# Side-chain swaps in an antibody Fv against a DUF2829 protein

The target, a DUF2829 domain-containing protein from Negativicutes: MELKEGLLGFDTAIQLLKDDCKVTREKWVEQGKFIVYQKGYPKGIPCNKNTAEAWGLNEGDLFICNPYLQVRNEDGSHSMYSPSSDDVLAEDWCLYLTDDELAFNGLI

The starting antibody Fv: VH: QVQLQESGGGLVNLGGSMTLSCVASGFDFDDYYMSWVRQTPEKTLELVAAISKSGILTYYPDTLKGRVTISRDNAKKTLYLQMSSLNFEDTALYYCARESHDEDAEDYWGQGTTVTVSS VL: DIELTQSPPSLPVSLGDQVSISCRSSQSLLRSNGNNNLHWYLQKPGQSPKLVIYKVSNRFSGVPDRFSGSGSGTDFTLKISRVAAEDLGLYFCSQQYFLQRTFGSGTKLEIK

The site includes the target's N-terminus, the stretch from Thr12 to Cys21, and a C-terminal helix bearing Glu101 and Phe104. Heavy-chain CDR-H2 meets the first two, and the light chain meets that helix. Numbering is sequential along each chain. Every structure and outcome here is an unverified prediction from a model, not a measurement.

## Heavy-chain Ile56Lys

Ile56 packs on target Gln15 and shares a backbone hydrogen bond with target Met1. Carrying Ile56Lys, the antibody is predicted to attach less firmly. Lysine keeps both contacts and reaches target Thr12, but heavy-chain Tyr33 stops packing on target Asp19. The new charge finds no partner, which may be the cost.

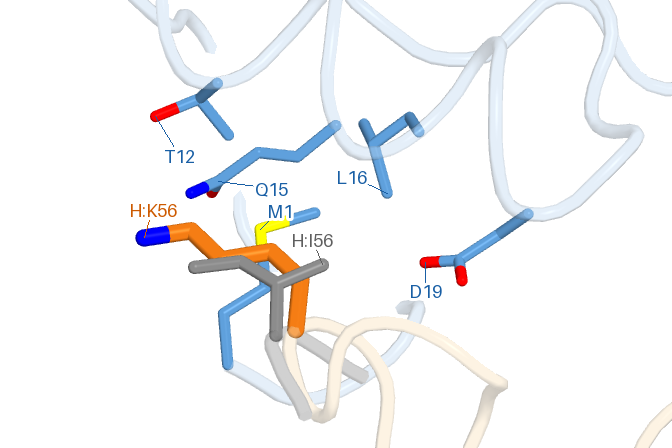
Heavy-chain Ile56Lys near target Met1, Thr12 and Gln15, with the old side chain gray, the new one orange and target residues blue. Only one of the repeated predictions is pictured each time, with dashes for its possible hydrogen bonds; the description keeps to bonds found in a majority of the models.

## Heavy-chain Ser52Tyr

Ser52 packs against target Asp19 and hydrogen-bonds to it. Modelled with the target, the Ser52Tyr mutant seems a far weaker binder. No reliable pose emerges, perhaps because the ring needs too much room.

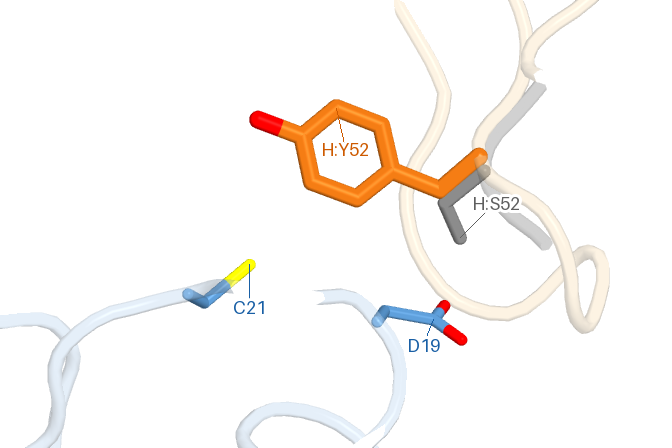
Heavy-chain Ser52Tyr with target Asp19 and Cys21.

## Heavy-chain Ser52Arg

The same serine beside target Asp19 becomes arginine. The prediction marks this swap as strongly affinity-reducing. Arginine packs on Asp19 and bonds to its backbone, but forms no salt bridge, and light-chain Phe98 loses target Cys21. Such a long side chain probably crowds the site.

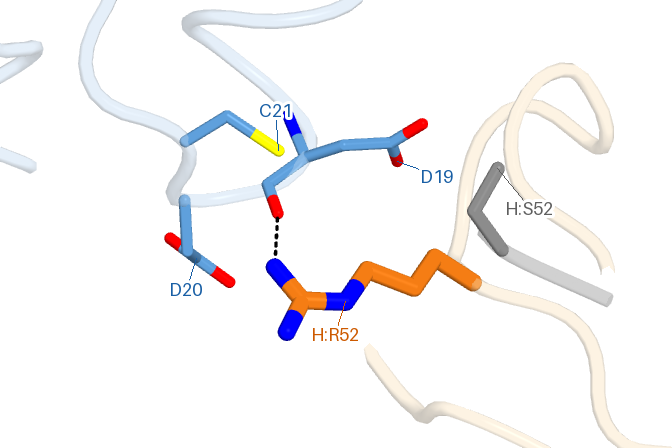
Heavy-chain Ser52Arg with target Asp19, Asp20 and Cys21.

## Light-chain Tyr97Trp

Tyr97, in CDR-L3, rests on target Glu101 and Phe104. Should the antibody carry Tyr97Trp, its predicted affinity holds about steady. Tryptophan touches the same residues, so the larger ring apparently adds little.

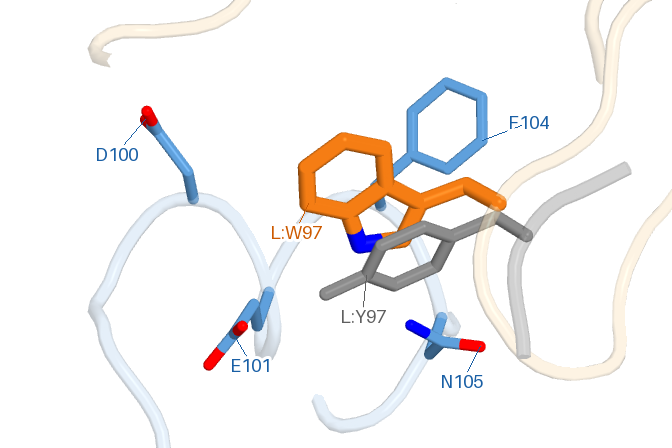
Light-chain Tyr97Trp with target Glu101 and Phe104.

## Heavy-chain Ser54Tyr

Ser54 hydrogen-bonds to target Asp19 through both backbone and hydroxyl. In the model, Ser54Tyr seems to hurt binding badly. The complex has no convincing pose; tyrosine likely cannot put its hydroxyl where serine does.

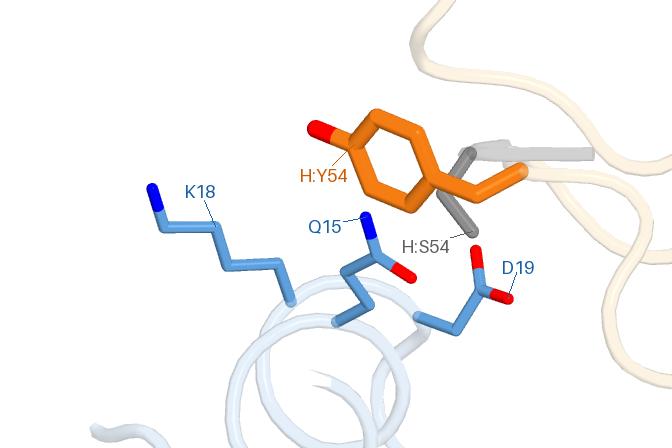
Heavy-chain Ser54Tyr with target Gln15, Lys18 and Asp19.

## Heavy-chain Ile56Leu

Ile56, which touches target Met1 and Gln15, becomes its isomer. With Ile56Leu installed, the antibody is expected to be a roughly equivalent binder. The backbone bond survives, and packing moves from Gln15 to target Met1 and Leu16, apparently an even trade. The working design stays as it started.

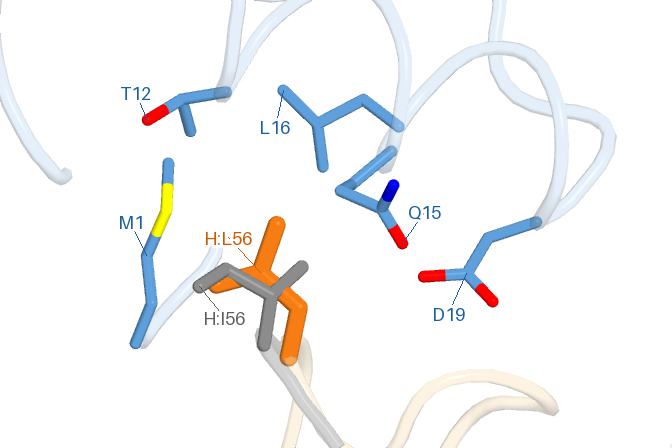
Heavy-chain Ile56Leu with target Met1, Gln15 and Leu16.

## Heavy-chain Lys53Arg

Lys53 makes a salt bridge with target Asp20 and a backbone bond to target Asp19, close to the like charge of target Lys39. Carrying Lys53Arg, the antibody is predicted to hold on less firmly. Arginine keeps both bonds and adds one to the backbone of target Lys18, while other contacts form at the target's N-terminus. These gains leave the decline unexplained.

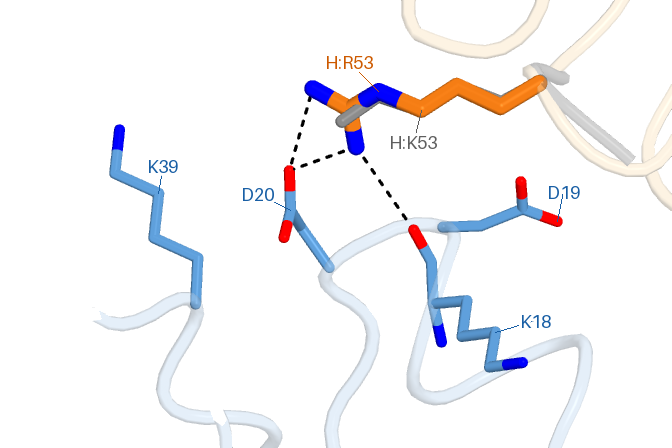
Heavy-chain Lys53Arg with target Lys18, Asp19, Asp20 and Lys39.

## Heavy-chain Leu57Ile

Leu57 lies against target Leu16. The modelled Leu57Ile mutant looks like a weaker binder. Isoleucine touches target Leu3 as well as Leu16, but light-chain Ile2 loses target Phe104. Branching nearer the backbone may change how the antibody sits.

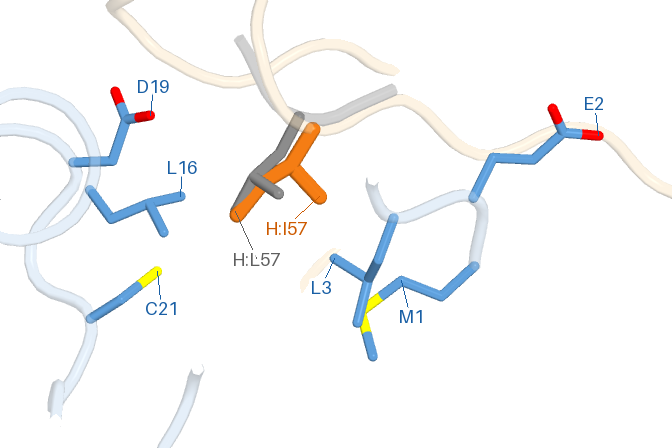
Heavy-chain Leu57Ile with target Leu3 and Leu16.

## Heavy-chain Leu57Phe

That leucine on target Leu16 now becomes aromatic. The computed verdict on Leu57Phe is sharply affinity-reducing. No trustworthy pose is found. Together with the isoleucine mutant, this suggests that shape matters here beyond hydrophobicity.

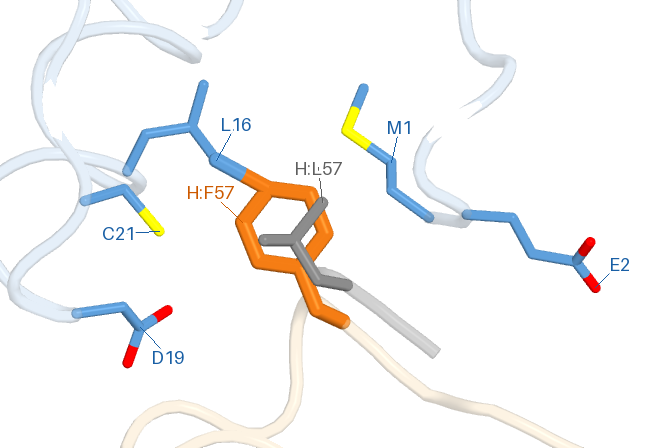
Heavy-chain Leu57Phe with target Met1, Leu16 and Cys21.

## Heavy-chain Ser52Ile

This swap removes the hydroxyl that bonds Ser52 to target Asp19. Should the antibody carry Ser52Ile, its predicted affinity rises. Isoleucine simply packs on Asp19. Heavy-chain Ser54 gains target Gln15, and heavy-chain Thr58 adds bonds to the backbone of target Met1 and Leu3, though some contacts with target Asp19 and Glu101 go. A compact nonpolar group may seat the loop better. Ile52 joins the working design.

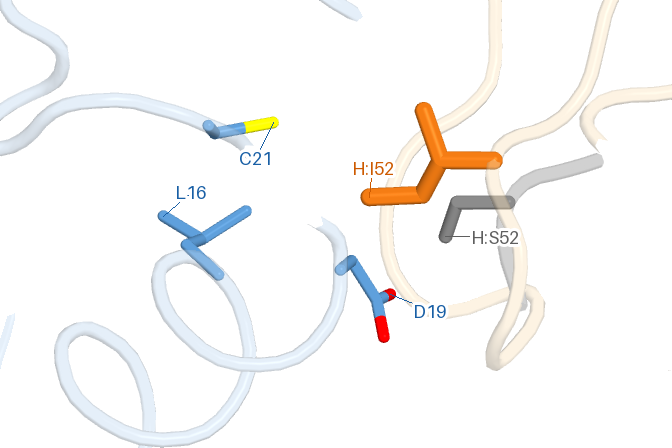
Heavy-chain Ser52Ile with target Leu16, Asp19 and Cys21.

## Light-chain Leu29Lys

Leu29, in CDR-L1, only grazes target Phe104. In the model, Leu29Lys seems to help binding. Lysine makes no lasting target contact, so the effect is probably indirect. Light-chain Gln95 and Tyr97 gain packing on target Phe104 and Glu101 respectively, while light-chain Arg31 loses its salt bridge to Glu101. Lys29 is carried forward.

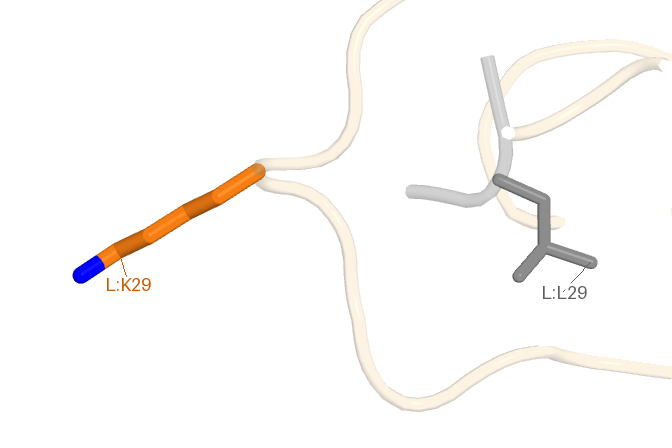
Light-chain Leu29Lys, with the old binder laid onto the new pose and no target residue near enough to draw.

## Heavy-chain Ile56Leu in the updated design

Ile56 still touches target Met1 and Gln15. With Ile56Leu installed in this background, the antibody is predicted to be an inferior binder. Leucine keeps both contacts and adds target Leu16, so the contacts offer no clear reason. A swap that was neutral earlier need not stay so.

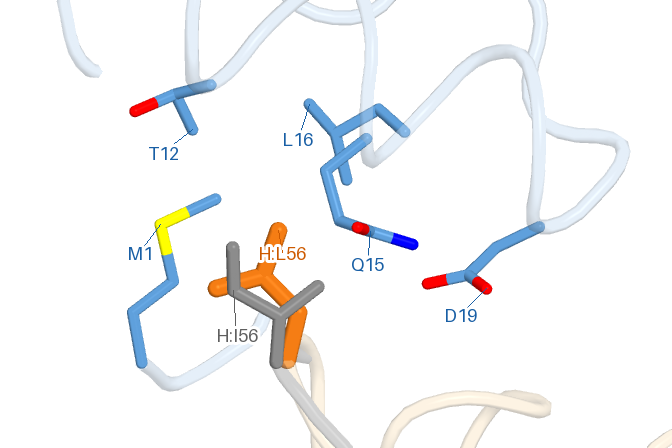
Heavy-chain Ile56Leu in the updated design, with target Met1, Gln15 and Leu16.

## Heavy-chain Ser54Arg

Ser54 now packs on target Gln15 besides bonding to target Asp19. Carrying Ser54Arg, the antibody is expected to attach less firmly. Arginine forms a salt bridge with Asp19 and reaches target Lys18, but gives up Gln15. As with tyrosine, a large side chain seems a poor substitute for serine's short hydroxyl.

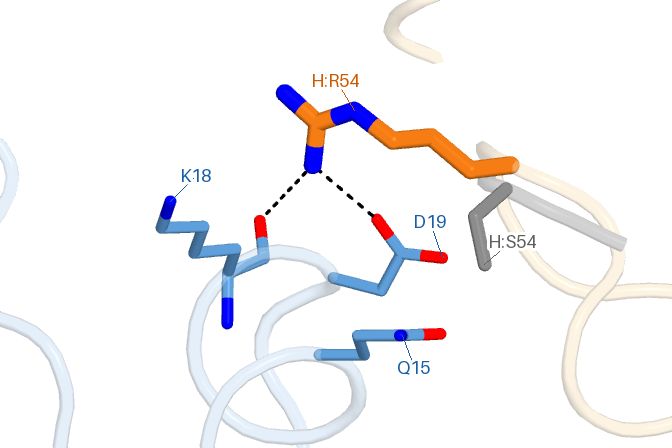
Heavy-chain Ser54Arg with target Gln15, Lys18 and Asp19.

## Heavy-chain Ile52Lys

Ile52 packs on target Asp19. The modelled Ile52Lys mutant appears to be a weaker binder. Lysine bonds to the Asp19 backbone without a salt bridge, the pose shifts, and heavy-chain Lys53 stops packing on target Asp19 and Asp20. Length again seems unwelcome here.

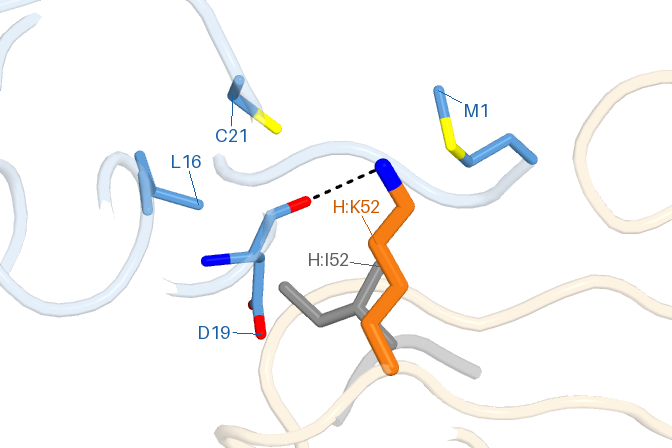
Heavy-chain Ile52Lys with target Leu16, Asp19 and Cys21.

## Light-chain Leu99Tyr

Leu99 just brushes target Leu3 and Asn105. The prediction labels Leu99Tyr strongly affinity-reducing. The model settles on no dependable pose, so light contact may not mean spare room for a ring.

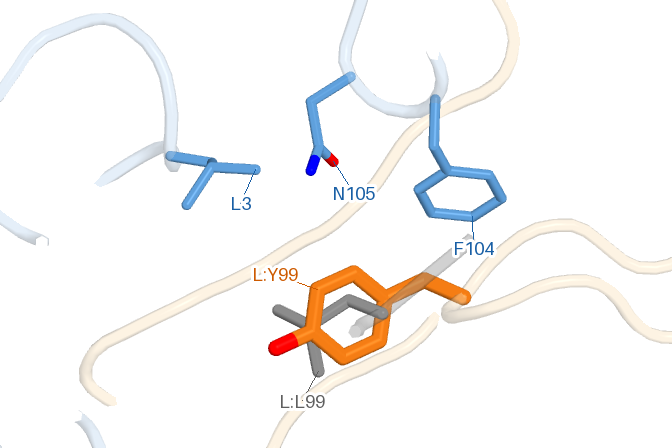
Light-chain Leu99Tyr with target Leu3, Phe104 and Asn105.

## Light-chain Tyr97Leu

Tyr97 packs on target Glu101 and Phe104, and its backbone bonds to target Asn105. Should the antibody carry Tyr97Leu, its computed affinity rises. Leucine keeps Phe104 and Asn105 and trades Glu101 for target Asp100. Light-chain Phe98 gains target Leu95 and Asn105, and light-chain Leu99 adds a backbone bond to Asn105. The smaller side chain may let CDR-L3 settle closer. The working design takes this swap.

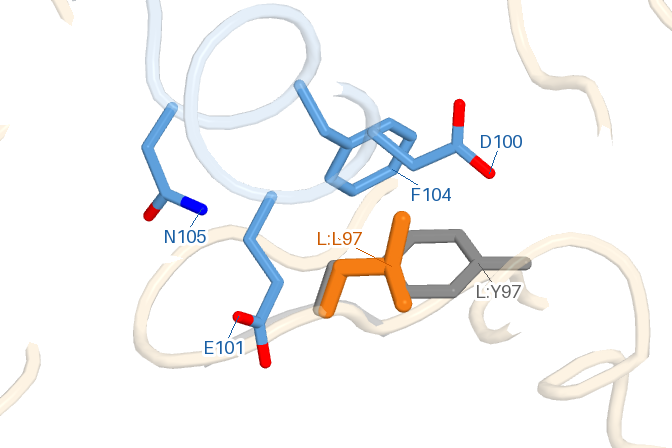
Light-chain Tyr97Leu with target Asp100, Glu101, Phe104 and Asn105.

## Light-chain Thr102Ser

Thr102 makes only glancing contact with target Phe104. In the model, Thr102Ser seems to matter little for binding. Serine is just as peripheral, so the methyl group probably contributes little. Threonine stays.

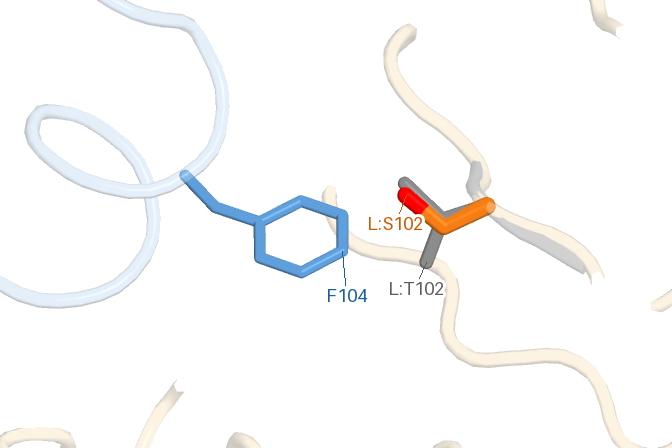
Light-chain Thr102Ser with target Phe104.

## What this target wants

The best design combines heavy-chain Ser52Ile with light-chain Leu29Lys and Tyr97Leu. It is predicted to bind far better than the start, with a confidently modelled interface.

Its sequence: VH: QVQLQESGGGLVNLGGSMTLSCVASGFDFDDYYMSWVRQTPEKTLELVAAIIKSGILTYYPDTLKGRVTISRDNAKKTLYLQMSSLNFEDTALYYCARESHDEDAEDYWGQGTTVTVSS VL: DIELTQSPPSLPVSLGDQVSISCRSSQSKLRSNGNNNLHWYLQKPGQSPKLVIYKVSNRFSGVPDRFSGSGSGTDFTLKISRVAAEDLGLYFCSQQLFLQRTFGSGTKLEIK

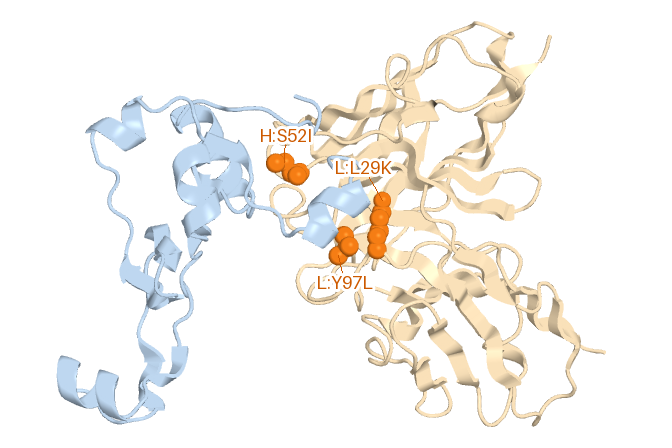
The final complex, with the target pale blue, the binder pale orange and the side chains that differ from the start as orange spheres.

On the heavy chain, the predictions favor compact side chains around target Asp19: isoleucine at 52 for packing and serine at 54 for hydrogen bonds. Lysine at 53 pairs with target Asp20. Isoleucine at 56 and leucine at 57 cover target Gln15 and Leu16, while the backbone of 56 and 58 bonds to the target's N-terminus.

On the light chain, they favor leucine over an aromatic ring at 97, against target Phe104, and lysine over leucine at 29, off the contact surface. Light-chain Phe98 fills a hydrophobic patch formed by target Leu3, Cys21, Leu95 and Leu97, and the CDR-L3 backbone bonds to target Asn105.

The predictions argue against aromatic rings at heavy-chain 52, 54 and 57 and at light-chain 99. They also disfavor adding long, positive side chains at heavy-chain 52, 54 and 56, despite the nearby aspartates. Fit appears to matter more here than extra charge.